# Residue replacements in a nanobody against Replication factor A protein 3

The target was Replication factor A protein 3 from Pezizomycotina, possibly a single domain of it.

Target sequence: MSEATPRILASHLEQFSHRSVRIVGRVRQLRGETGTIDAGGQITCHLTRDTHWQLNHAFEIIGKVQQDLSVKVLASTDMGPEGNIDFSAVEAVVEATHRHHEIFYEKEQ

Starting nanobody (both chains numbered sequentially): QLQLVESGGGLVQAGGSMRLSCAASRNIGLSVTGWHRQAPGKQRELVAKILGGSTDYADSVKGRFTISRDNTKNTVYLQMNSLKVEDTAVYYCAAFDAETLKTYWGQGTQVTVSS

Predicted starting complex, target first:
């Protein structure tokens, strides 16, 4: 189970500052040790020397959210060309998961 | 592997009602499920989708169709009222699986609306 490493979208970055997260997204830009992944918005990522990203591929990454809302990539998995993944569904489910979680906690408090 | 089985299609007169069912082979949790349709010579189009109680409908079916999901039966329903001849199509169930990050489709069920 990956409950300690939740899936997030770009809109969740601020509330997960300094935490490890999972991001499923599309690689849109690569420049040196920096890349951009689109997961409901653009996220700047800092790659390691062994990270192999490919433009317009789907990736799931594990990374740590920085204070500036960039993500330091700790691990990544190439899921192939972006057409392999239904991103509108991924983004909807991730958003609903966080909305559902927030509603539950508000009712308890 | 997620399997989806549609039922409930058939022939109905314009103005009539019909309920489609789609049974999933396992519990998929909080995820997007819905119905698409494809009329002859046309592209498959979204009819309705549901995620966690939130629904979305194509403009052409708003007010006439209702999507619902019974999580205890792993089943999604499409209640179709005030049917029109232009609703004639093969209706496909779709469900997103967050474990595989893929959308799975049923085989389709024919709905024919006669005037």
């Amino acid at each position: 189970m990956s409950e300690a490493t939740p899936r997030i979208l770009a809109s969740h970055l601020e509330q997960f500052s300094h935490r490890s997260v999972r991001i499923v997204g599309r690689v849109r830009q690569l420049r040196g040790e920096t890349g951009t992944i689109d997961a409901g918005g653009q996220i700047t990522c800092h790659l390691t020397r062994d990270t192999h990203w490919q433009l317009n591929h789907a990736f799931e990454i594990i990374g740590k959210v920085q204070q500036d809302l960039s993500v330091k990539v700790l691990a990544s998995t190439d899921m192939g060309p972006e057409g392999n993944i239904d991103f509108s569904a991924v983004e909807a489910v991730v958003e609903a998961t966080h909305r559902h979680h927030e509603i539950f906690y508000e009712k308890e408090q | 592997q997620l399997q989806l089985v549609e039922s409930g299609g058939g022939l109905v007169q314009a103005g009539g009602s019909m309920r489609l069912s789609c049974a999933a082979s396992r519990n998929i949790g909080l995820s997007v499920t819905g119905w698409h349709r494809q009329a002859p010579g046309k592209q498959r189009e979204l009819v309705a989708k549901i995620l966690g109680g939130s629904t979305d409908y194509a403009d052409s079916v708003k007010g006439r169709f209702t999507i619902s999901r019974d999580n205890t039966k792993n089943t999604v329903y499409l209640q179709m009222n005030s049917l029109k001849v232009e609703d004639t199509a093969v209706y496909y169930c779709a469900a997103f699986d967050a474990e595989t990050l893929k959308t799975y489709w049923g085989q389709g069920t024919q709905v024919t609306v006669s005037s």

All structures and binding changes described here came from computational prediction, and none was measured.

## Gly29→Leu

Gly29→Leu, in the binder's CDR1 loop, was predicted to impair binding. Glycine had made no consistent contact, whereas leucine rested against target Phe104. However, the binder shifted, and its Thr103 lost a hydrogen bond to target Asp86, which may have outweighed the new packing. The starting design remained the incumbent, the best so far.

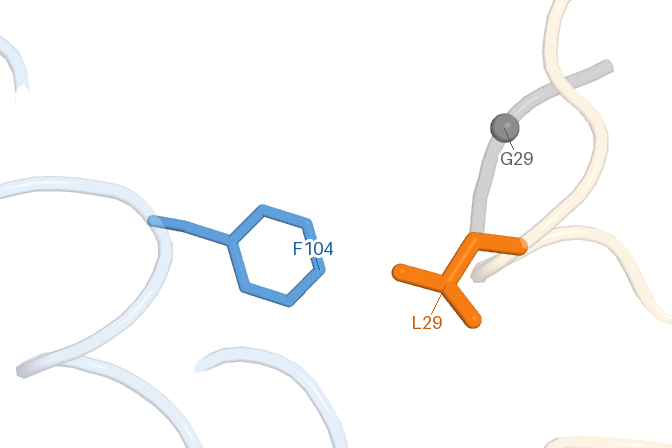
Gly29→Leu near target Phe104, with the old side chain in gray, the new one in orange and target residues in blue. The close-ups each come from a single predicted structure, whose polar contacts are dashed; the discussion ignores those that don't recur across predictions.

## Ser31→Glu/Val32→Glu/Leu101→Lys/Thr103→Leu

Computed binding went down sharply with Ser31→Glu/Val32→Glu/Leu101→Lys/Thr103→Leu. In CDR1, Ser31 had grazed target Val93 and Val32 had met target Ala89. In CDR3, Leu101 had nestled against target Val24, Met79 and Ile85, while Thr103 bonded to target Asp86. The mutant could not be placed reliably. Putting charges at hydrophobic contacts was a plausible cause, since charged groups are costly to pull out of water.

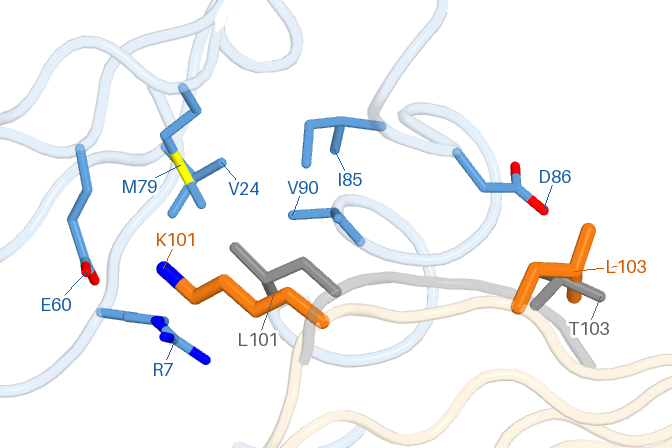
Leu101→Lys/Thr103→Leu overlaid on the incumbent's pose, near target Val24, Met79, Ile85 and Asp86.

## Gly52→Val

The CDR2 mutant Gly52→Val was a poorer predicted binder than the incumbent. Neither residue engaged the target consistently, but the binder moved and its Leu30 parted from target Ala96. The branched side chain may have altered the loop without earning a contact in return.

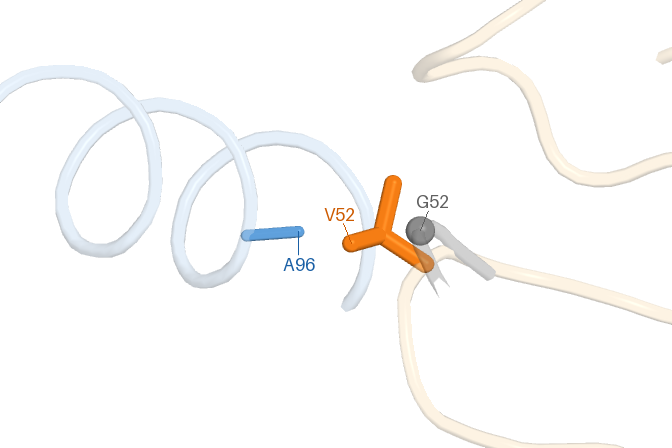
Gly52→Val shown with target Ala96.

## Val32→Leu/Ala98→Phe/Lys102→Asn/Thr103→Gln

Val32→Leu/Ala98→Phe/Lys102→Asn/Thr103→Gln was predicted to destabilize the complex severely. Binder Val32 had sat against target Ala89. In CDR3, the Ala98 backbone had hydrogen-bonded to target Arg7, Lys102 had brushed target Asn84, and Thr103 had bonded to target Asp86. No trustworthy arrangement emerged for the mutant. A phenyl ring might have crowded the backbone's approach to target Arg7, but the replacements could not be judged separately.

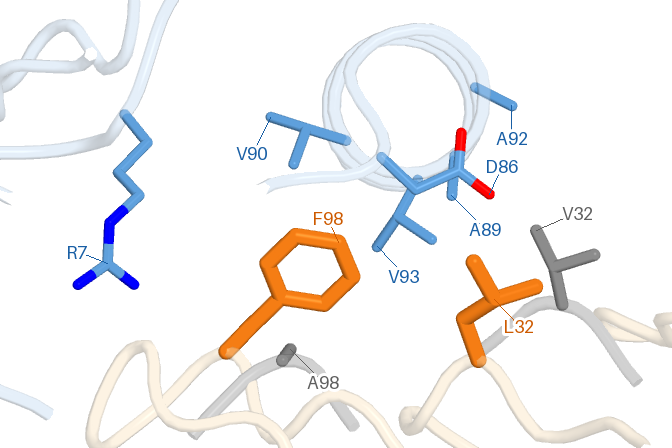
Val32→Leu/Ala98→Phe among target residues including Arg7, Ala89 and Val93.

## Ser31→Phe/Leu51→Trp

The Ser31→Phe/Leu51→Trp mutant was far inferior by the score. Binder Ser31 had only skimmed target Val93, but Leu51 in CDR2 had lain across Ala92, Val93 and Ala96 on a target helix. Alanines let a partner come close to a helix, perhaps leaving too little room for large aromatic rings. The mutant's position was too uncertain to confirm this.

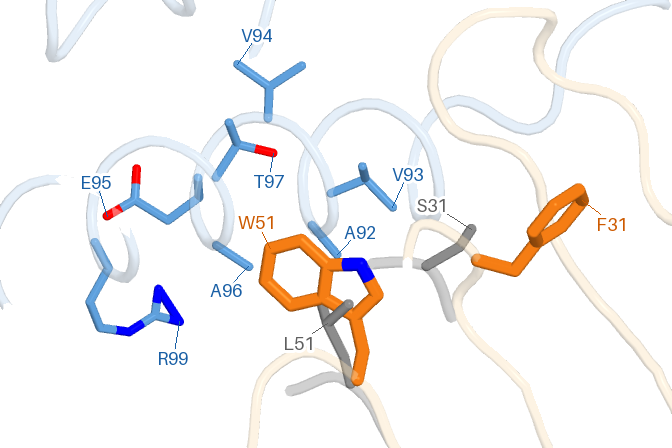
Ser31→Phe/Leu51→Trp superimposed on the incumbent's pose, beside target Ala92, Val93 and Ala96.

## Leu30→Gly/Val32→Asp

Leu30→Gly/Val32→Asp was predicted to impair binding greatly. These CDR1 residues had touched the target helix at Ala96 and Ala89, respectively, and the mutant had no dependable docking position. Glycine removed a hydrophobic side chain, while aspartate put a charge where the binder had faced a methyl group. Either could have contributed.

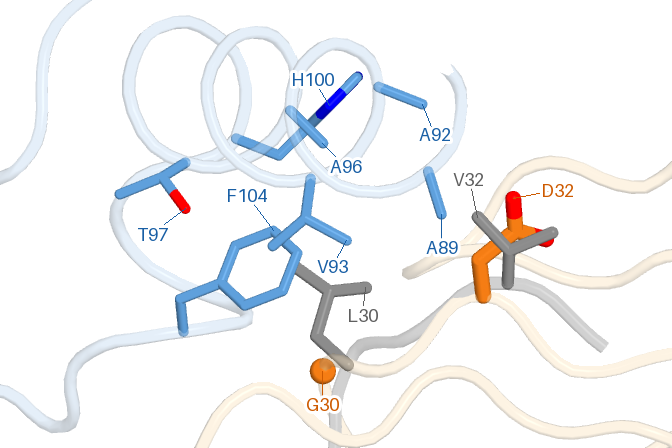
Leu30→Gly/Val32→Asp with target residues including Ala89, Val93 and Ala96.

## Val32→Ile/Gly53→Asp

With Val32→Ile/Gly53→Asp, computed binding went up. Isoleucine preserves valine's branching near the backbone and adds a carbon, and here it kept the contact with target Ala89 while also reaching Val93. Asp53 in CDR2 found no regular partner, and binder Thr103 lost its hydrogen bond to target Asp86. Fuller coverage of the helix seemed the likeliest explanation, although neither replacement was tested alone. Both were carried forward in the new incumbent.

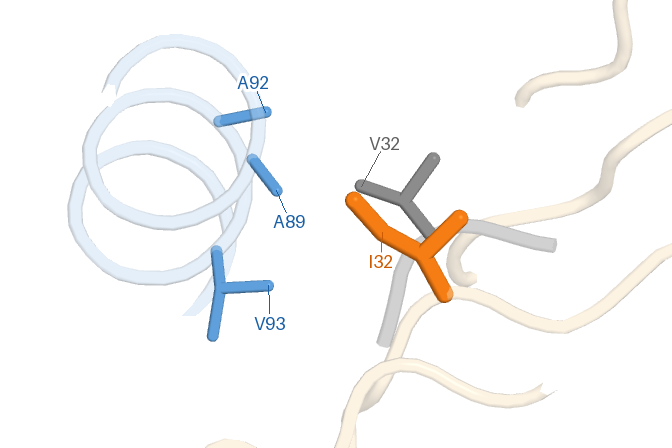
Val32→Ile beside target Ala89, Ala92 and Val93.

## Leu30→Asn/Ala98→Ile/Glu99→Trp/Leu101→Phe

Leu30→Asn/Ala98→Ile/Glu99→Trp/Leu101→Phe gave a much poorer predicted binder. In the incumbent, Leu30 lay against target Ala96 and Thr97, the Ala98 backbone bonded to target Arg7, Glu99 had no lasting contact, and Leu101 covered target Val24, Met79 and Ile85. The mutant's contacts could not be established. It may have suffered from the added bulk in CDR3, the polar residue in CDR1, or both.

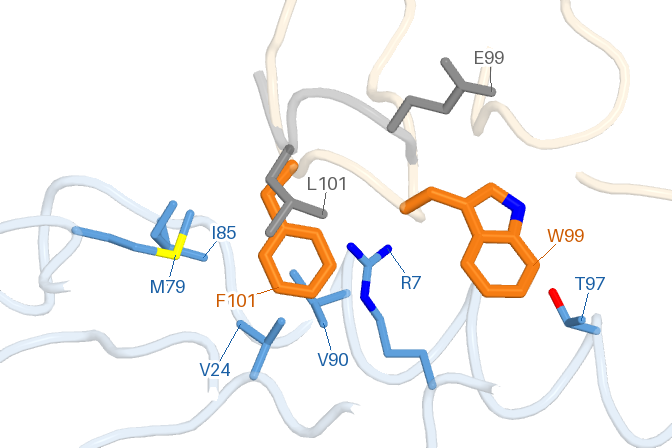
Glu99→Trp/Leu101→Phe mapped onto the incumbent's pose, with target Arg7, Val24, Met79 and Ile85.

## Leu30→Val/Phe96→Lys

A large drop in computed binding followed Leu30→Val/Phe96→Lys. Valine shortened the CDR1 side chain that had reached target Ala96 and Thr97. Lysine replaced a CDR3 ring that had spread over target Ala89, Val90 and Val93. No convincing complex was modelled, but a flexible, charged chain seemed a poor substitute on such a nonpolar patch.

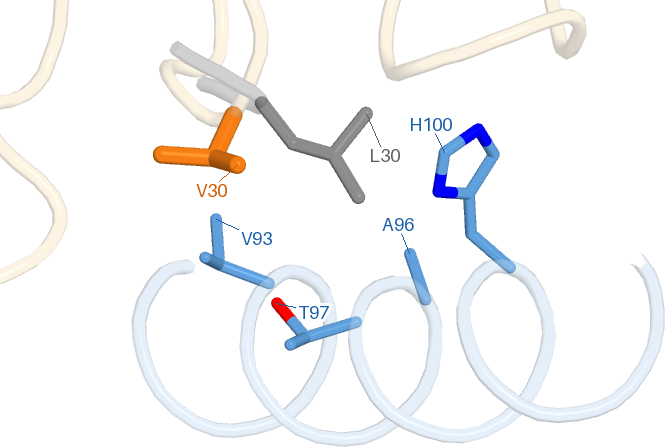
Leu30→Val laid over the incumbent's pose, near target Val93, Ala96, Thr97 and His100.

## Leu101→Phe

On its own, Leu101→Phe was predicted to destabilize the complex. The CDR3 ring retained leucine's contacts with target Val24, Met79 and Ile85 and added target Arg7 and Val90, so the contacts did not explain the result. A rigid, flat ring may touch more residues while fitting their surface less well than leucine.

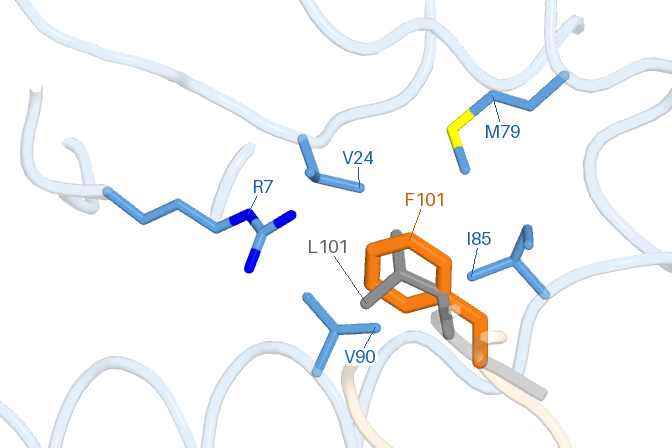
Leu101→Phe amid target Arg7, Val24, Met79, Ile85 and Val90.

## Leu30→Ile/Leu51→Trp/Glu99→Arg/Leu101→Tyr

By the score, Leu30→Ile/Leu51→Trp/Glu99→Arg/Leu101→Tyr was greatly inferior. Binder Leu30 and Leu51 had leaned on the target helix around Ala96, and Leu101 on target Val24, Met79 and Ile85, while Glu99 had no fixed partner. The mutant's placement was unresolved. Tryptophan at 51 and a ring at 101 both echoed earlier losses, and the new arginine might have been repelled by target Arg7, but no single cause was isolated.

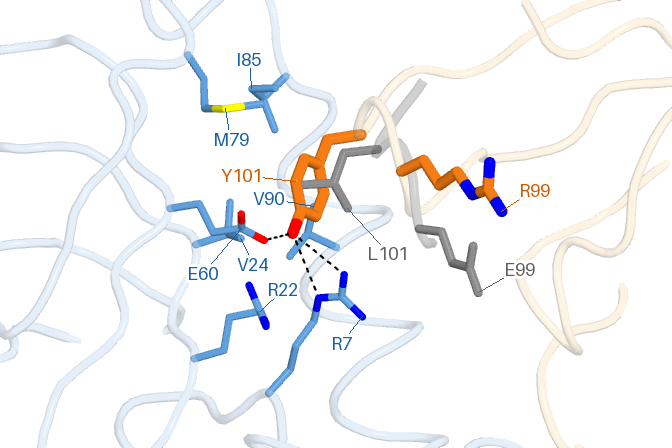
Glu99→Arg/Leu101→Tyr with target residues including Arg7, Arg22, Val24 and Met79.

## Thr103→Tyr

Thr103→Tyr was predicted to stabilize the complex, and this mutant became the incumbent. The CDR3 threonine had no longer been holding the target, whereas tyrosine both lay against target Asp86 and hydrogen-bonded to it. Its long, hydroxyl-tipped side chain probably bridged a gap that threonine spanned poorly.

Other binder contacts changed too. Ala98 met target Val93, the Glu99 backbone bonded to target Arg7, and Leu101 settled against that same arginine. Meanwhile Leu30, Leu51 and Leu101 lost touch with target Ala96, Val93 and Met79, respectively, so the benefit may have involved the wider interface.

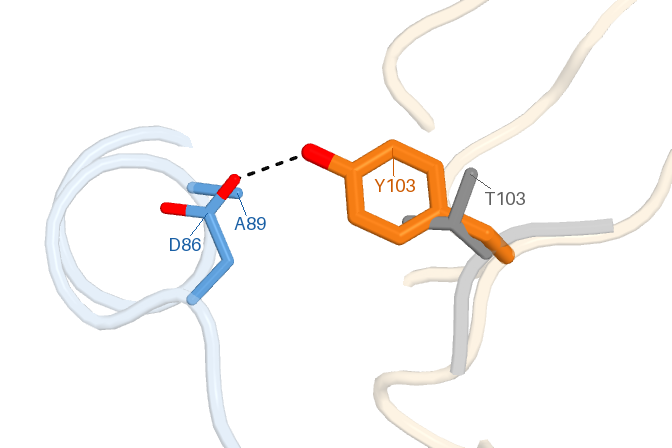
Thr103→Tyr next to target Asp86 and Ala89.

## Gly29→Leu/Leu30→Gly/Gly52→Val/Glu99→Asp

Gly29→Leu/Leu30→Gly/Gly52→Val/Glu99→Asp was predicted to improve binding, and all four replacements entered the incumbent. Binder Leu30 had been resting on target Thr97 and His100, whereas glycine only grazed target Val93 and Phe104. Where the old glycines had made no regular contact, Leu29 now met target Phe104 and Val52 met target His100 and Phe104. Asp99 preserved the backbone bond to target Arg7, and binder Leu51 regained target Val93.

Gly29→Leu and Gly52→Val had each lowered computed binding when made alone in the starting design. Removing the Leu30 side chain may have given them room or flexibility to gather around the target's rings, although Asp99 and the replacements already adopted could also have mattered.

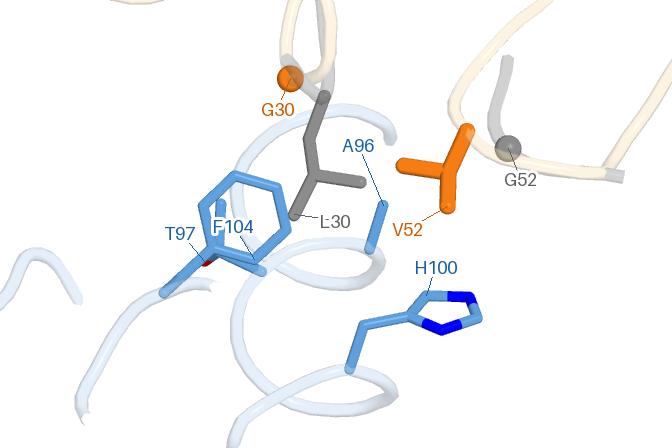
Leu30→Gly/Gly52→Val near target Ala96, Thr97, His100 and Phe104.

## Ile32→Leu/Asp99→Asn

Computed binding went down with Ile32→Leu/Asp99→Asn. Leucine, which branches farther from the backbone than isoleucine, kept target Ala89 but lost Val93. Asparagine only brushed target Arg7, without the earlier backbone bond, and binder Leu29 slid from target Phe104 to Ile103. Either the altered shape at 32 or the loss of negative charge near the arginine could have been responsible.

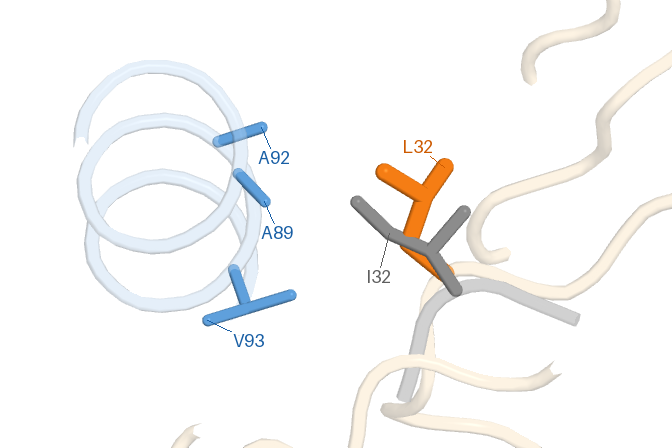
Ile32→Leu alongside target Ala89, Ala92 and Val93.

## Gly30→Leu/Ser54→Asp/Ala98→Gly/Tyr103→Thr

The Gly30→Leu/Ser54→Asp/Ala98→Gly/Tyr103→Thr mutant was a poorer predicted binder. Leu30 turned glycine's glancing contacts into packing against target Val93, Thr97 and Phe104. Asp54, at a previously unengaged CDR2 position, formed a salt bridge with target Arg99. However, Gly98 lost target Val93 while keeping its bond to Arg7, and Thr103 gave up tyrosine's hold on target Asp86. Losing the tyrosine plausibly outweighed the gains, given its earlier benefit as a lone replacement.

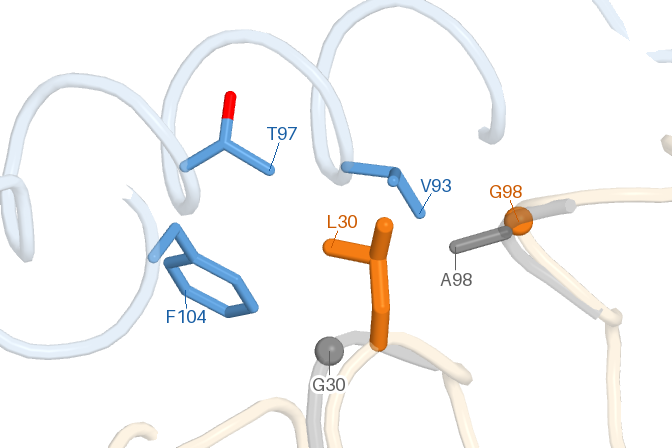
Gly30→Leu/Ala98→Gly with target Val93, Thr97 and Phe104.

## Ala98→Gly

Ala98→Gly alone left computed binding essentially unchanged, and the incumbent kept its alanine. Removing the methyl group cost the contact with target Val93, but the backbone hydrogen bond to target Arg7 survived. The methyl therefore seemed to contribute little, suggesting that the previous mutant's decline came mainly from its other replacements.

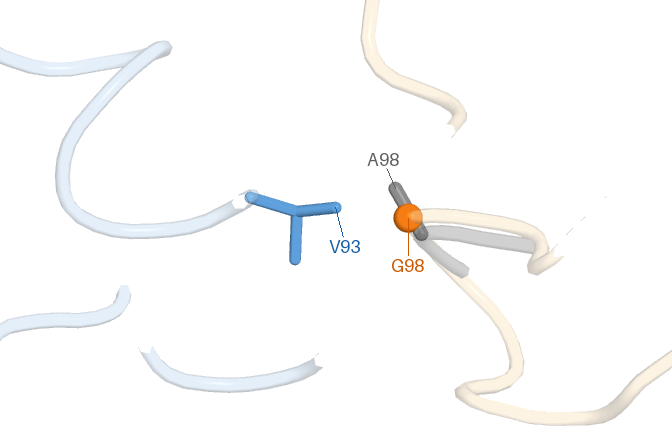
Ala98→Gly beside target Val93.

## The final design and what the target favored

The best design carried Gly29→Leu/Leu30→Gly/Val32→Ile/Gly52→Val/Gly53→Asp/Glu99→Asp/Thr103→Tyr. It was a far better predicted binder than the starting nanobody, and its interface was modelled with confidence.

Final sequence: QLQLVESGGGLVQAGGSMRLSCAASRNILGSITGWHRQAPGKQRELVAKILVDSTDYADSVKGRFTISRDNTKNTVYLQMNSLKVEDTAVYYCAAFDADTLKYYWGQGTQVTVSS

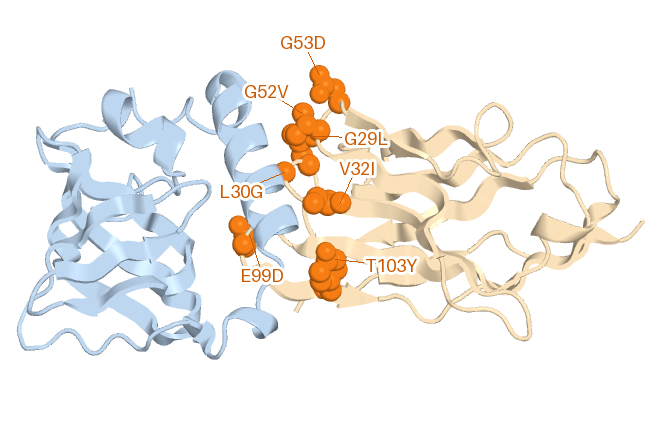
The whole final complex, with the target in pale blue, the binder in pale orange and side chains that differ from the start as orange spheres.

The predictions favored closely fitted hydrophobic side chains along the target helix from Ala89 to Ala96, supplied by binder Ile32, Leu51 and Phe96. Beyond it, they favored binder Leu29 and Val52 around target Phe104, in a combination that included glycine at 30. Binder Val52 also touched target His100, to which Asp53 hydrogen-bonded in the final model.

In CDR3, the predictions preferred tyrosine to threonine at 103, facing target Asp86, and leucine to phenylalanine at 101, facing target Arg7, Val24 and Val90. Binder positions 98 and 99 held target Arg7 through their backbones, with alanine or glycine serving at 98 and an acidic residue possibly helping at 99.

The predictions argued against charges at binder positions 32, 96 and 101, tryptophan at 51 and bulky residues at 98, though all of these were tested only alongside other replacements. Overall, they favored a snug nonpolar center flanked by hydrogen bonds, and extra bulk or contacts alone did not reliably raise computed binding.